Q: What chemical problem does this site pose for an antibody? The target is a DUF2442 domain-containing protein from the Terrabacteria group, with this sequence: MLNFPNVKHVSPLPEQRIEIQYENGETKIFDVSPYIKGSWYGQLANPDIFATVHPAGDTVMWRDGQDIAPHELYELSTPA

The starting antibody is an Fv, a heavy and a light variable domain, with these sequences: VH: EVQLVQSGPELKKPGASVKVSCKASGYTFTGYGMNWVRQAPGQGLEWMGWINTRTGKPTYADDFKGRFVFSLDTSVSTAYLQISSLKAEDTAVYYCERSVRFDNWGQGTLVTVSS VL: DIQVTQSPSSLSASVGDRVTITCITSTDIRRFLNWYQQKPGKVPKLLISGASNLQPGVPSRFSGSGSGTDFTLTISSLQPEDVATYYCLQSRFLPLTFGQGTKVEIK

Here is the predicted structure of the unmutated complex.
């Protein structure tokens, strides 16, 4: 069983990206743009909604409950 | 439109190898991971693992460490599952599936292993 | 590995009945629980992601609830086209784990 670190802070970046500070000391950048499709995740294209990103344990979440699977967030992100 | 198109059915003898392909279109291939899911006849769904399409790093569930190998060719947006030293119990439909947050499955590839 | 116990393994109900399927996980998975429908001979179809988020095109008679370790898929009024096997999937921890499935039939 693989556990992923908790998110300490998350900030929106230009071009539909987020900067993630993990509690293990890593800072990583995740490109959200591939996820911003369809009726549910497509709402994140609105900058006001995108800016609502916040830590949610081992992942991040937006205002209406959109989130990313913890392994996808951690492994698909790149070192800052 | 997102599509995952898998290679056709395979009939193999025990001890042979098979390579199943999953060609993706309609999205940025390296922006999502690719999952592989097995379903033996009359059985449930079984997560085999996933491959990070940006780095090529695979992660396997314990039962699939060994004879099962995930790989990529990003130049043609294709993920591969190779099974070596085939056994009768490998007979199953094998699915590729993009990200657990989206409903994008390949059509499945039936691999039949019989004497 | 996270155990995902799905119940019942099968059920038979009449058209119009309320059907409830449960998944219980061995560890807190928050809301990282998907529900899938698989009709005979077809590929699985995602019905609900994140415990309760109904996917586009899925009839509103389907709903999901729960968080933590206890999750429920509800079909408010069973229809003939709902004959299928239903699976839950936890996606908080690797390896991802499916429940063993629930086969739903019409009496």
């Amino acid at each position: 069983m693989l556990n992923f670190p908790n998110v300490k802070h998350v900030s929106p970046l230009p071009e539909q990206r987020i900067e993630i500070q993990y509690e293990n000391g890593e800072t990583k950048i995740f490109d959200v743009s591939p996820y911003i499709k369809g009726s549910w995740y497509g709402q994140l294209a609105n900058p006001d909604i995108f800016a609502t990103v916040h830590p949610a344990g081992d992942t991040v979440m937006w205002r209406d409950g959109q989130d990313i699977a913890p392994h996808e967030l951690y492994e698909l992100s790149t070192p800052a | 439109e997102v599509q995952l198109v898998q290679s056709g059915p395979e009939l193999k003898k025990p001890g042979a190898s098979v390579k199943v392909s999953c060609k993706a279109s309609g999205y940025t291939f390296t922006g999502y991971g690719m999952n592989w899911v097995r379903q033996a006849p009359g059985q449930g769904l079984e997560w085999m693992g996933w491959i990070n399409t940006r780095t090529g790093k695979p992660t396997y569930a314990d039962d699939f460490k060994g004879r099962f190998v995930f790989s990529l060719d990003t130049s043609v947006s294709t993920a591969y599952l190779q099974i070596s030293s085939l056994k009768a119990e490998d007979t199953a439909v094998y699915y590729c599936e993009r990200s657990v947050r989206f409903d994008n499955w390949g059509q499945g590839t039936l691999v039949t292993v019989s004497s | 590995d996270i155990q995902v116990t799905q119940s019942p393994s099968s059920l038979s109900a009449s058209v119009g009945d309320r059907v409830t399927i449960t998944c219980i996980t061995s560890t807190d998975i928050r809301r990282f629980l998907n529900w899938y429908q698989q009709k005979p001979g077809k590929v699985p179809k995602l019905l609900i992601s994140g415990a309760s988020n109904l996917q586009p095109g899925v009839p509103s008679r389907f709903s999901g609830s729960g968080s933590g370790t206890d999750f429920t898929l509800t079909i408010s009024s069973l229809q003939p086209e709902d004959v299928a096997t239903y699976y839950c999937l936890q996606s908080r921890f690797l390896p991802l784990t499916f429940g063993q499935g629930t086969k739903v039939e019409i009496k």

A: The site is a patchwork. Acidic side chains (D58, D67, E72, E75) sit near lysines (K28, K37), with greasy or aromatic surface between them (P34, Y35, W40, Y41, L76) and loops that expose their backbone. A binder has to match charge in some places and supply shape or hydrogen bonds in others. Every structure and every outcome discussed here is computed; none is measured in a laboratory. Binder residues are counted sequentially along each chain.

Q: The first design pairs heavy R54Y in CDR-H2 with light F32V in CDR-L1. How does it compare with the starting antibody?

A: Predicted affinity falls, so the starting antibody remains the incumbent. Heavy R54 hydrogen-bonds to the backbone of E75, L76 and S77 and packs against T78; Y54 keeps only the T78 contact. Light F32 lies across T59, D67, A69 and P70, whereas the smaller V32 reaches only A69. Lost hydrogen bonds and lost aromatic surface could each contribute, and this pair cannot separate them.

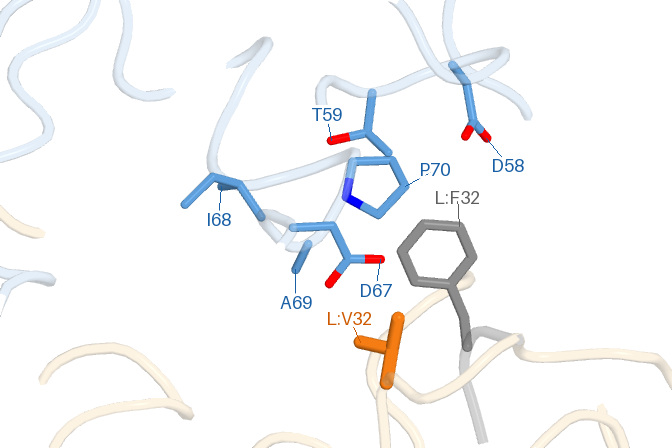
Light F32V beside target residues D58, T59, D67, I68, A69 and P70, with the old side chain in gray, the new one in orange and the target in blue. Each close-up shows one of several predicted models, with close polar atoms joined by dashes; only those that persist from model to model count as bonds in the text.

Q: Now heavy N52D, also in CDR-H2. The two side chains are similar in size, but aspartate carries a negative charge. What happens?

A: The substitution is predicted to be strongly deleterious, and N52 stays. In the incumbent, N52 hydrogen-bonds to the backbone of E75. The model cannot place the D52 variant with confidence, so its contacts cannot be read. A plausible reason is repulsion between the new negative charge and acidic E75.

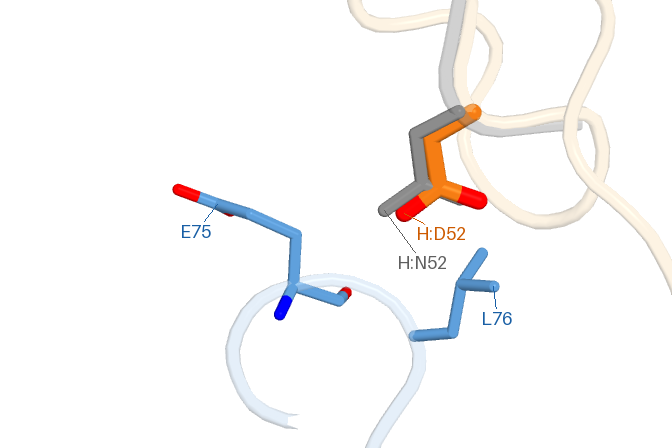
Heavy N52D laid onto the earlier design's pose, near target residues E75 and L76.

Q: Light Q55E, in CDR-L2, also adds a negative charge. What does it do?

A: It is predicted to be beneficial, and E55 is carried forward. Q55 has no lasting contact with the target, while E55 comes just within reach of K37. Opposite charges probably help here. The heavy chain also shifts: V100 now packs on P34 and Y35, while R101 gives up its hydrogen bond to Y41 and its salt bridge with D67.

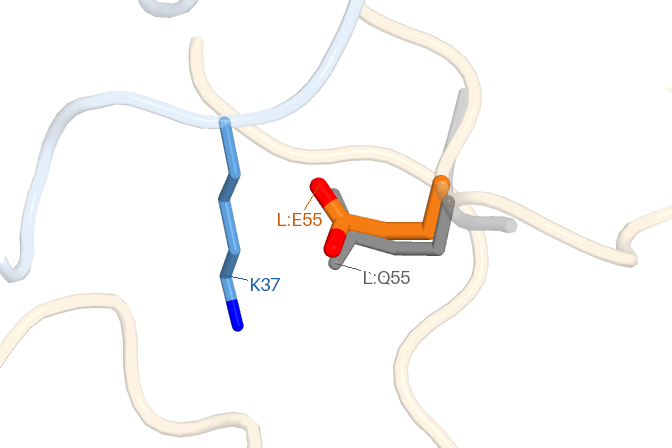
Light Q55E near target residue K37, with the old binder laid onto the new pose.

Q: With E55 in place, what does heavy W50V do, trading a large aromatic in CDR-H2 for a small aliphatic side chain?

A: It is predicted to be roughly neutral, so W50 stays. W50 packs on H71, E75 and L76, and V50 holds no steady contact. The heavy chain also loses the salt bridge from D103 to K37. The light chain gains backbone hydrogen bonds, from S91 to H71 and from L94 to L2, which may offset those losses.

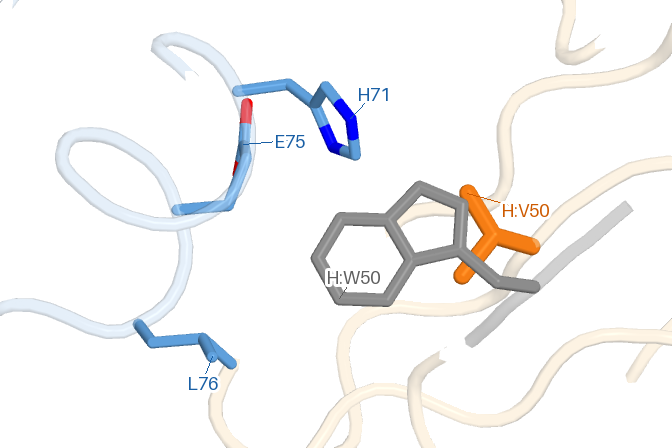
Heavy W50V near target residues H71, E75 and L76.

Q: The following design combines heavy F102Y in CDR-H3 with light L54S in CDR-L2. Both make a side chain more polar. Does the pair help?

A: Predicted affinity rises, and both substitutions enter the incumbent. Heavy F102 only grazes E72, while Y102 hydrogen-bonds to it and packs against it. Light L54 has no steady contact; at S54, the binder's backbone hydrogen-bonds to S39. Tyrosine's added polarity plausibly suits the acidic E72, but the pair alone cannot assign the credit.

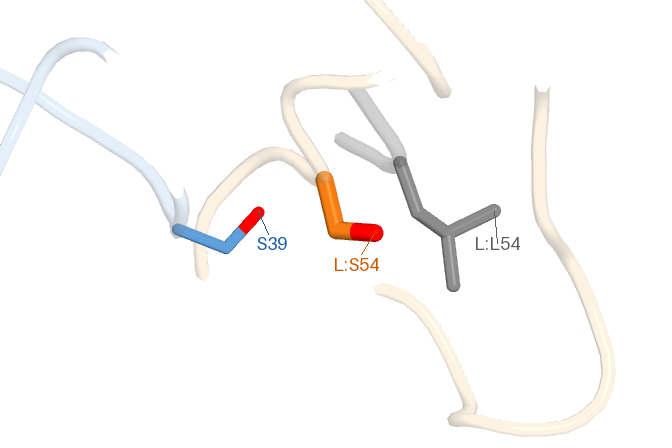
Light L54S near target residue S39.

Q: What if that light-chain serine becomes a longer polar residue, S54Q?

A: The change is predicted to be neutral, and S54 remains. The same hydrogen bonds to S39 appear with either residue. They come from the binder's backbone, which probably explains why the side chain matters little.

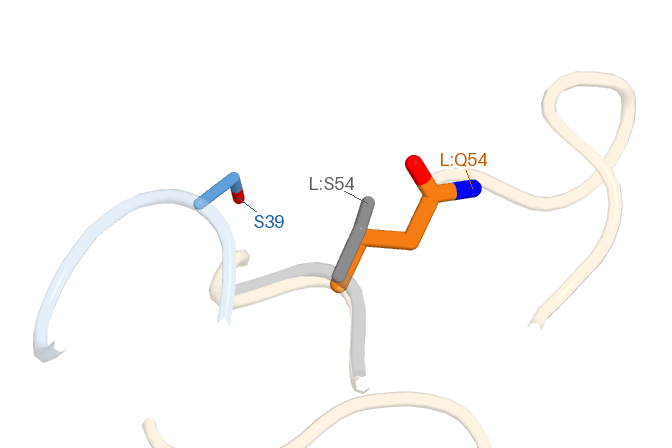
Light S54Q near target residue S39.

Q: Light S91Q makes a similar swap in CDR-L3. Does the extra length find anything?

A: Little, it seems: predicted affinity is essentially unchanged, and the incumbent keeps S91. S91 lightly touches A69 and H71, and Q91 merely adds a light touch on E72. Elsewhere, light F32 gains packing on P70 while heavy R101 loses its packing on P34. One more glancing contact probably counts for little.

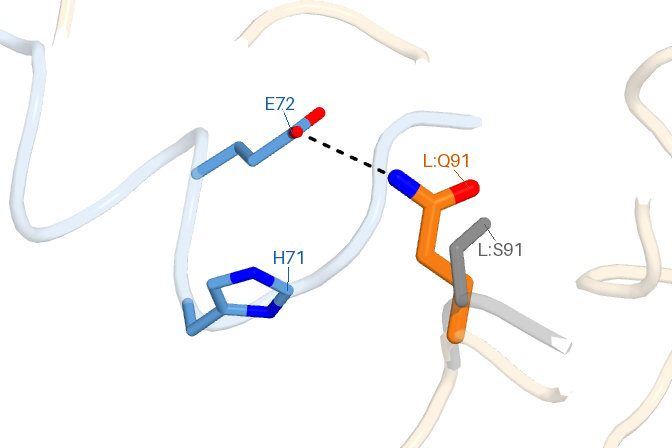
Light S91Q near target residues H71 and E72.

Q: Heavy R101P replaces a long, charged CDR-H3 side chain with a compact, rigid one. What is the effect?

A: The substitution is expected to enhance affinity, and P101 joins the incumbent. R101 hydrogen-bonds to the backbone of P34 and packs on P34, Y35 and K37. P101 keeps the packing on P34 and K37 without the hydrogen bond. Removing a positive charge from beside K37 plausibly helps, and light E55 now forms a full salt bridge with that lysine. Heavy V100 also gains packing on L76.

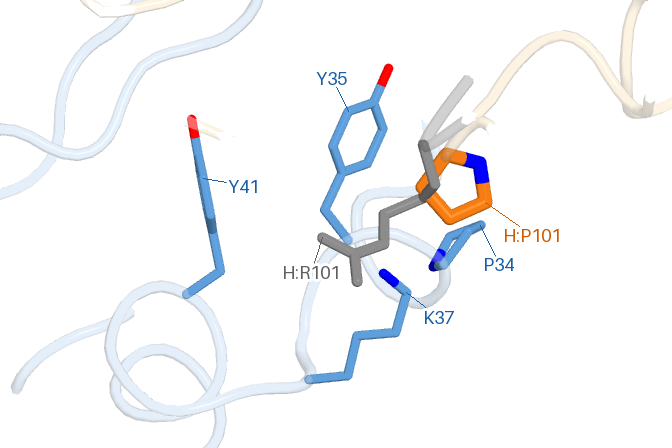
Heavy R101P near target residues P34, Y35, K37 and Y41.

Q: On this new background, light S54L puts leucine back in CDR-L2. Does it matter?

A: It is predicted to be neutral, and S54 is retained. The backbone hydrogen bonds to S39 persist with leucine, as they do with glutamine. This hints that heavy F102Y may account for more of the earlier paired gain, although that pair is tested before P101 is present.

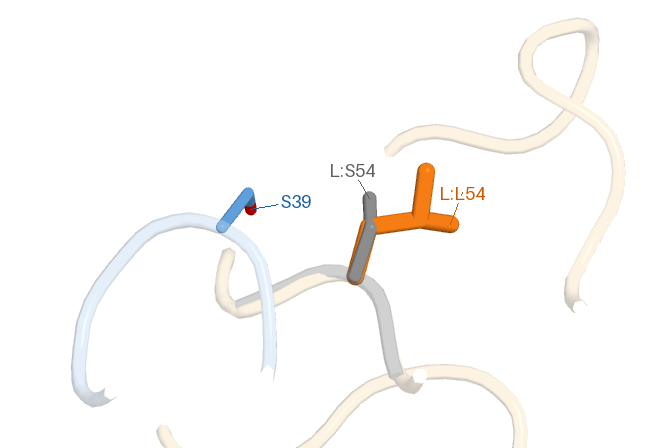
Light S54L near target residue S39.

Q: Light G50V adds a side chain where CDR-L2 has none. Does filling that space help?

A: No, predicted affinity falls, and G50 stays. G50 only brushes Y41, whereas V50 packs on it. The contacts therefore do not explain the loss; the added bulk may carry a cost they don't show.

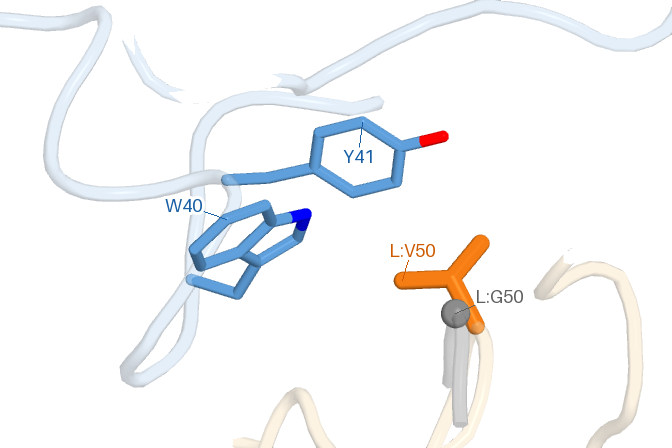
Light G50V near target residues W40 and Y41.

Q: Next come two charged replacements together: heavy Y102R in CDR-H3 and light F32E in CDR-L1. What is the result?

A: Together they are predicted to be neutral, so the incumbent is unchanged. Heavy R102 exchanges the tyrosine's hydrogen bond and packing for a salt bridge with E72. Light E32 still packs on D67 and A69 and hydrogen-bonds to the backbone of A69, but its negative charge sits close to D67. A favorable charge pair on one side may balance an unfavorable one on the other, though the design does not isolate either effect.

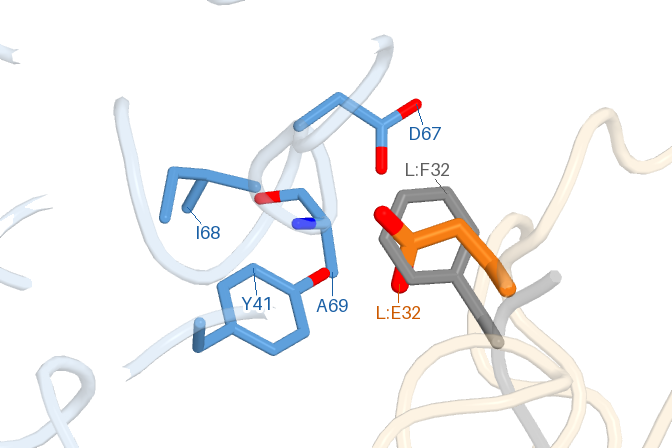
Light F32E near target residues Y41, D67, I68 and A69.

Q: Light F93E removes another aromatic, this time from CDR-L3. How does it fare?

A: About level with the incumbent, according to the prediction, so F93 stays. F93 packs on M1, and E93 loses that contact for a faint touch on H71. Light R92 gains packing on P70, which may partly compensate.

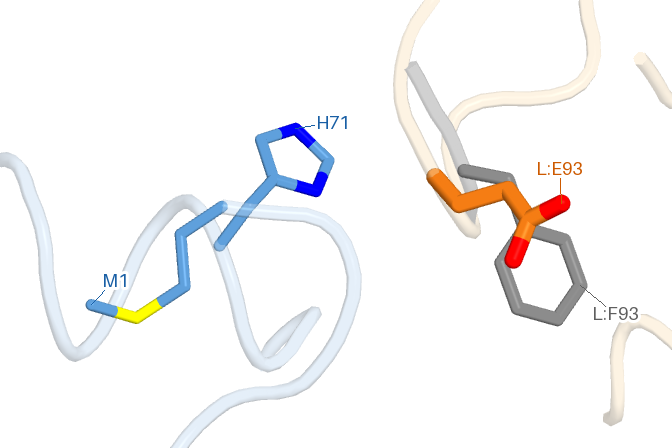
Light F93E near target residues M1 and H71.

Q: What about heavy V100I in CDR-H3 combined with light N53Y in CDR-L2?

A: Predicted affinity drops sharply, and neither substitution is kept. Light N53 hydrogen-bonds to the backbone of K37, S39, W40 and Y41 and packs along the same loop; Y53 retains only packing on W40. The neighboring S54 backbone bonds to S39 disappear too. Heavy I100 still packs on Y35 and L76 but loses E72. Tyrosine's bulk may not fit where asparagine does, but the pair leaves the cause open.

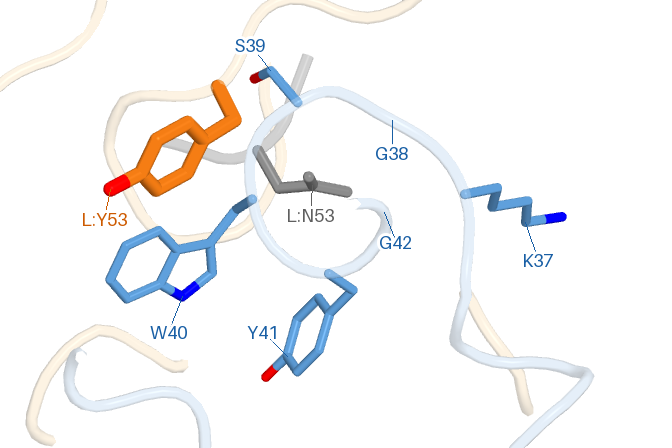
Light N53Y near target residues K37, G38, S39, W40, Y41 and G42.

Q: Then what does heavy V100I do alone?

A: It is predicted to be neutral, and V100 remains. I100 keeps the packing on Y35, E72 and L76 and adds F30. The two side chains are both aliphatic and close in size, which probably makes them interchangeable. This points to N53Y as the main source of the preceding loss.

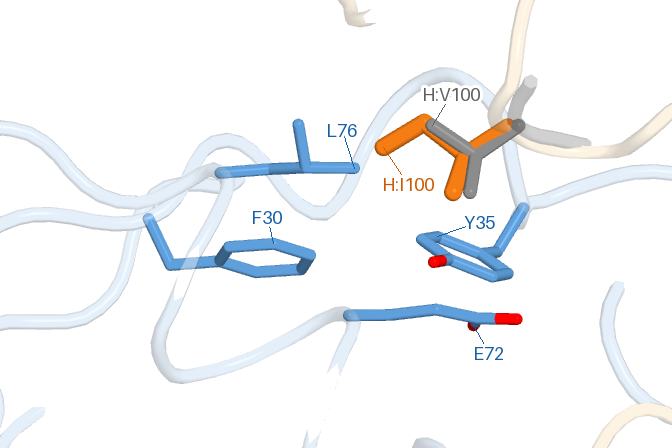
Heavy V100I near target residues F30, Y35, E72 and L76.

Q: Heavy R54K keeps the positive charge in CDR-H2, while light L96D puts a negative one in CDR-L3. How does this pair do?

A: The pair is expected to reduce affinity, and the incumbent stands. R54 hydrogen-bonds to the backbone of S77 and packs on T78; K54 keeps the packing but not the hydrogen bond. L96 and D96 both barely reach H71. The lost hydrogen bond is a plausible cause, but L96D could contribute as well.

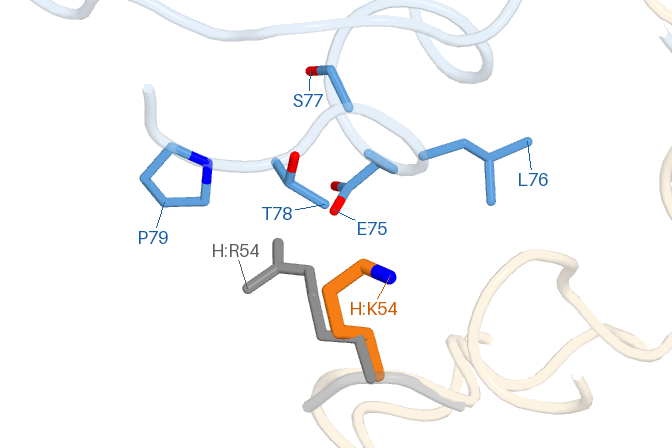
Heavy R54K near target residues E75, L76, S77, T78 and P79.

Q: Light N53R and S54L change two adjacent CDR-L2 positions at once. What follows?

A: The combination is predicted to be strongly deleterious, and N53 and S54 both stay. R53 only skims K37, G38 and W40, without the hydrogen bonds N53 makes, and L54 loses its contact with S39. The salt bridge from light E55 to K37 goes too. Since S54L alone is neutral, N53R is the likelier culprit, perhaps because it brings positive charge toward K37.

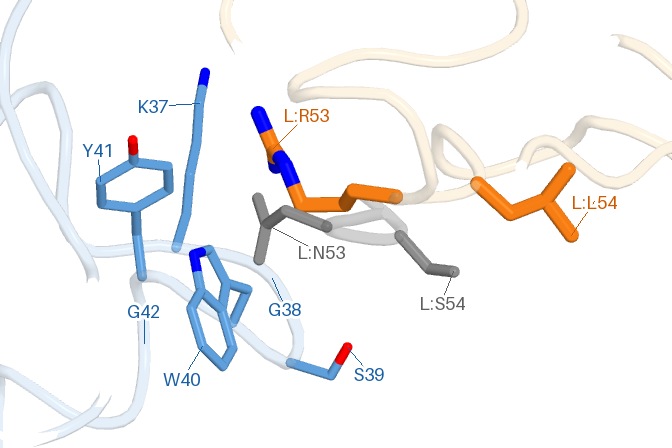
Light N53R and S54L near target residues K37, G38, S39, W40, Y41 and G42.

Q: And heavy V100D, which places a charge in the middle of CDR-H3?

A: This substitution is predicted to be severely deleterious, so V100 stays. D100 packs on Y35 and L76 and even hydrogen-bonds to Y35, but it sits close to E72. Repulsion between the two negative charges, along with the loss of a greasy side chain, is the likely reason.

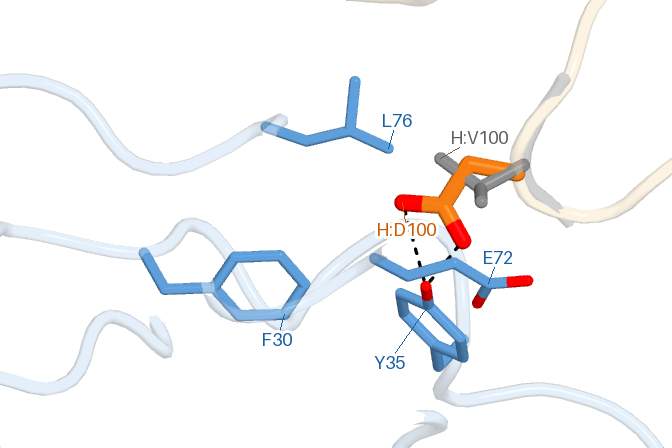
Heavy V100D near target residues F30, Y35, E72 and L76.

Q: Which design is best overall, and how does it differ from the start?

A: The best is the incumbent carrying heavy R101P and F102Y with light L54S and Q55E. Its predicted affinity is far above that of the starting antibody, and its modelled interface is confident. Its heavy and light sequences are: VH: EVQLVQSGPELKKPGASVKVSCKASGYTFTGYGMNWVRQAPGQGLEWMGWINTRTGKPTYADDFKGRFVFSLDTSVSTAYLQISSLKAEDTAVYYCERSVPYDNWGQGTLVTVSS VL: DIQVTQSPSSLSASVGDRVTITCITSTDIRRFLNWYQQKPGKVPKLLISGASNSEPGVPSRFSGSGSGTDFTLTISSLQPEDVATYYCLQSRFLPLTFGQGTKVEIK

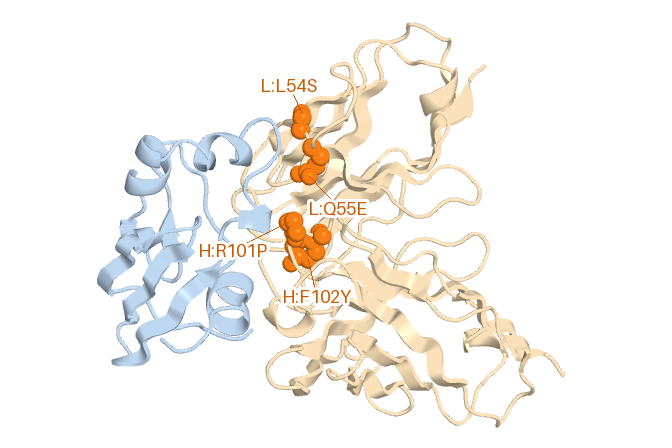
The whole final complex, with the target in pale blue, the binder in pale orange and the side chains that differ from the start as orange spheres.

Q: What, then, does this target want from a binder?

A: Around K37, the predictions favor negative charge and little competing positive charge: light E55 and heavy P101 each help on their own. Beside it, light N53 looks like an anchor, since its side chain hydrogen-bonds to the loop backbone and both larger replacements come with sharp losses, though always in pairs. Light position 54 tolerates serine, glutamine or leucine, while light G50 is best left small.

Near E72 and E75, the predictions disfavor added negative charge. Heavy N52 should stay a neutral hydrogen-bonding residue, and heavy position 100 wants an aliphatic one, valine or isoleucine. Heavy position 102 appears to suit tyrosine, and perhaps arginine, though both are tested only in pairs. Heavy R54 is worth keeping for its hydrogen bonds to the target's backbone, with the same caveat.

Not every visible contact is essential. Heavy W50V, light S91Q and light F93E are all predicted to be neutral, and light F32 gives mixed results in pairs. Overall, the predictions favor matching charge and preserving backbone hydrogen bonds over simply adding bulk.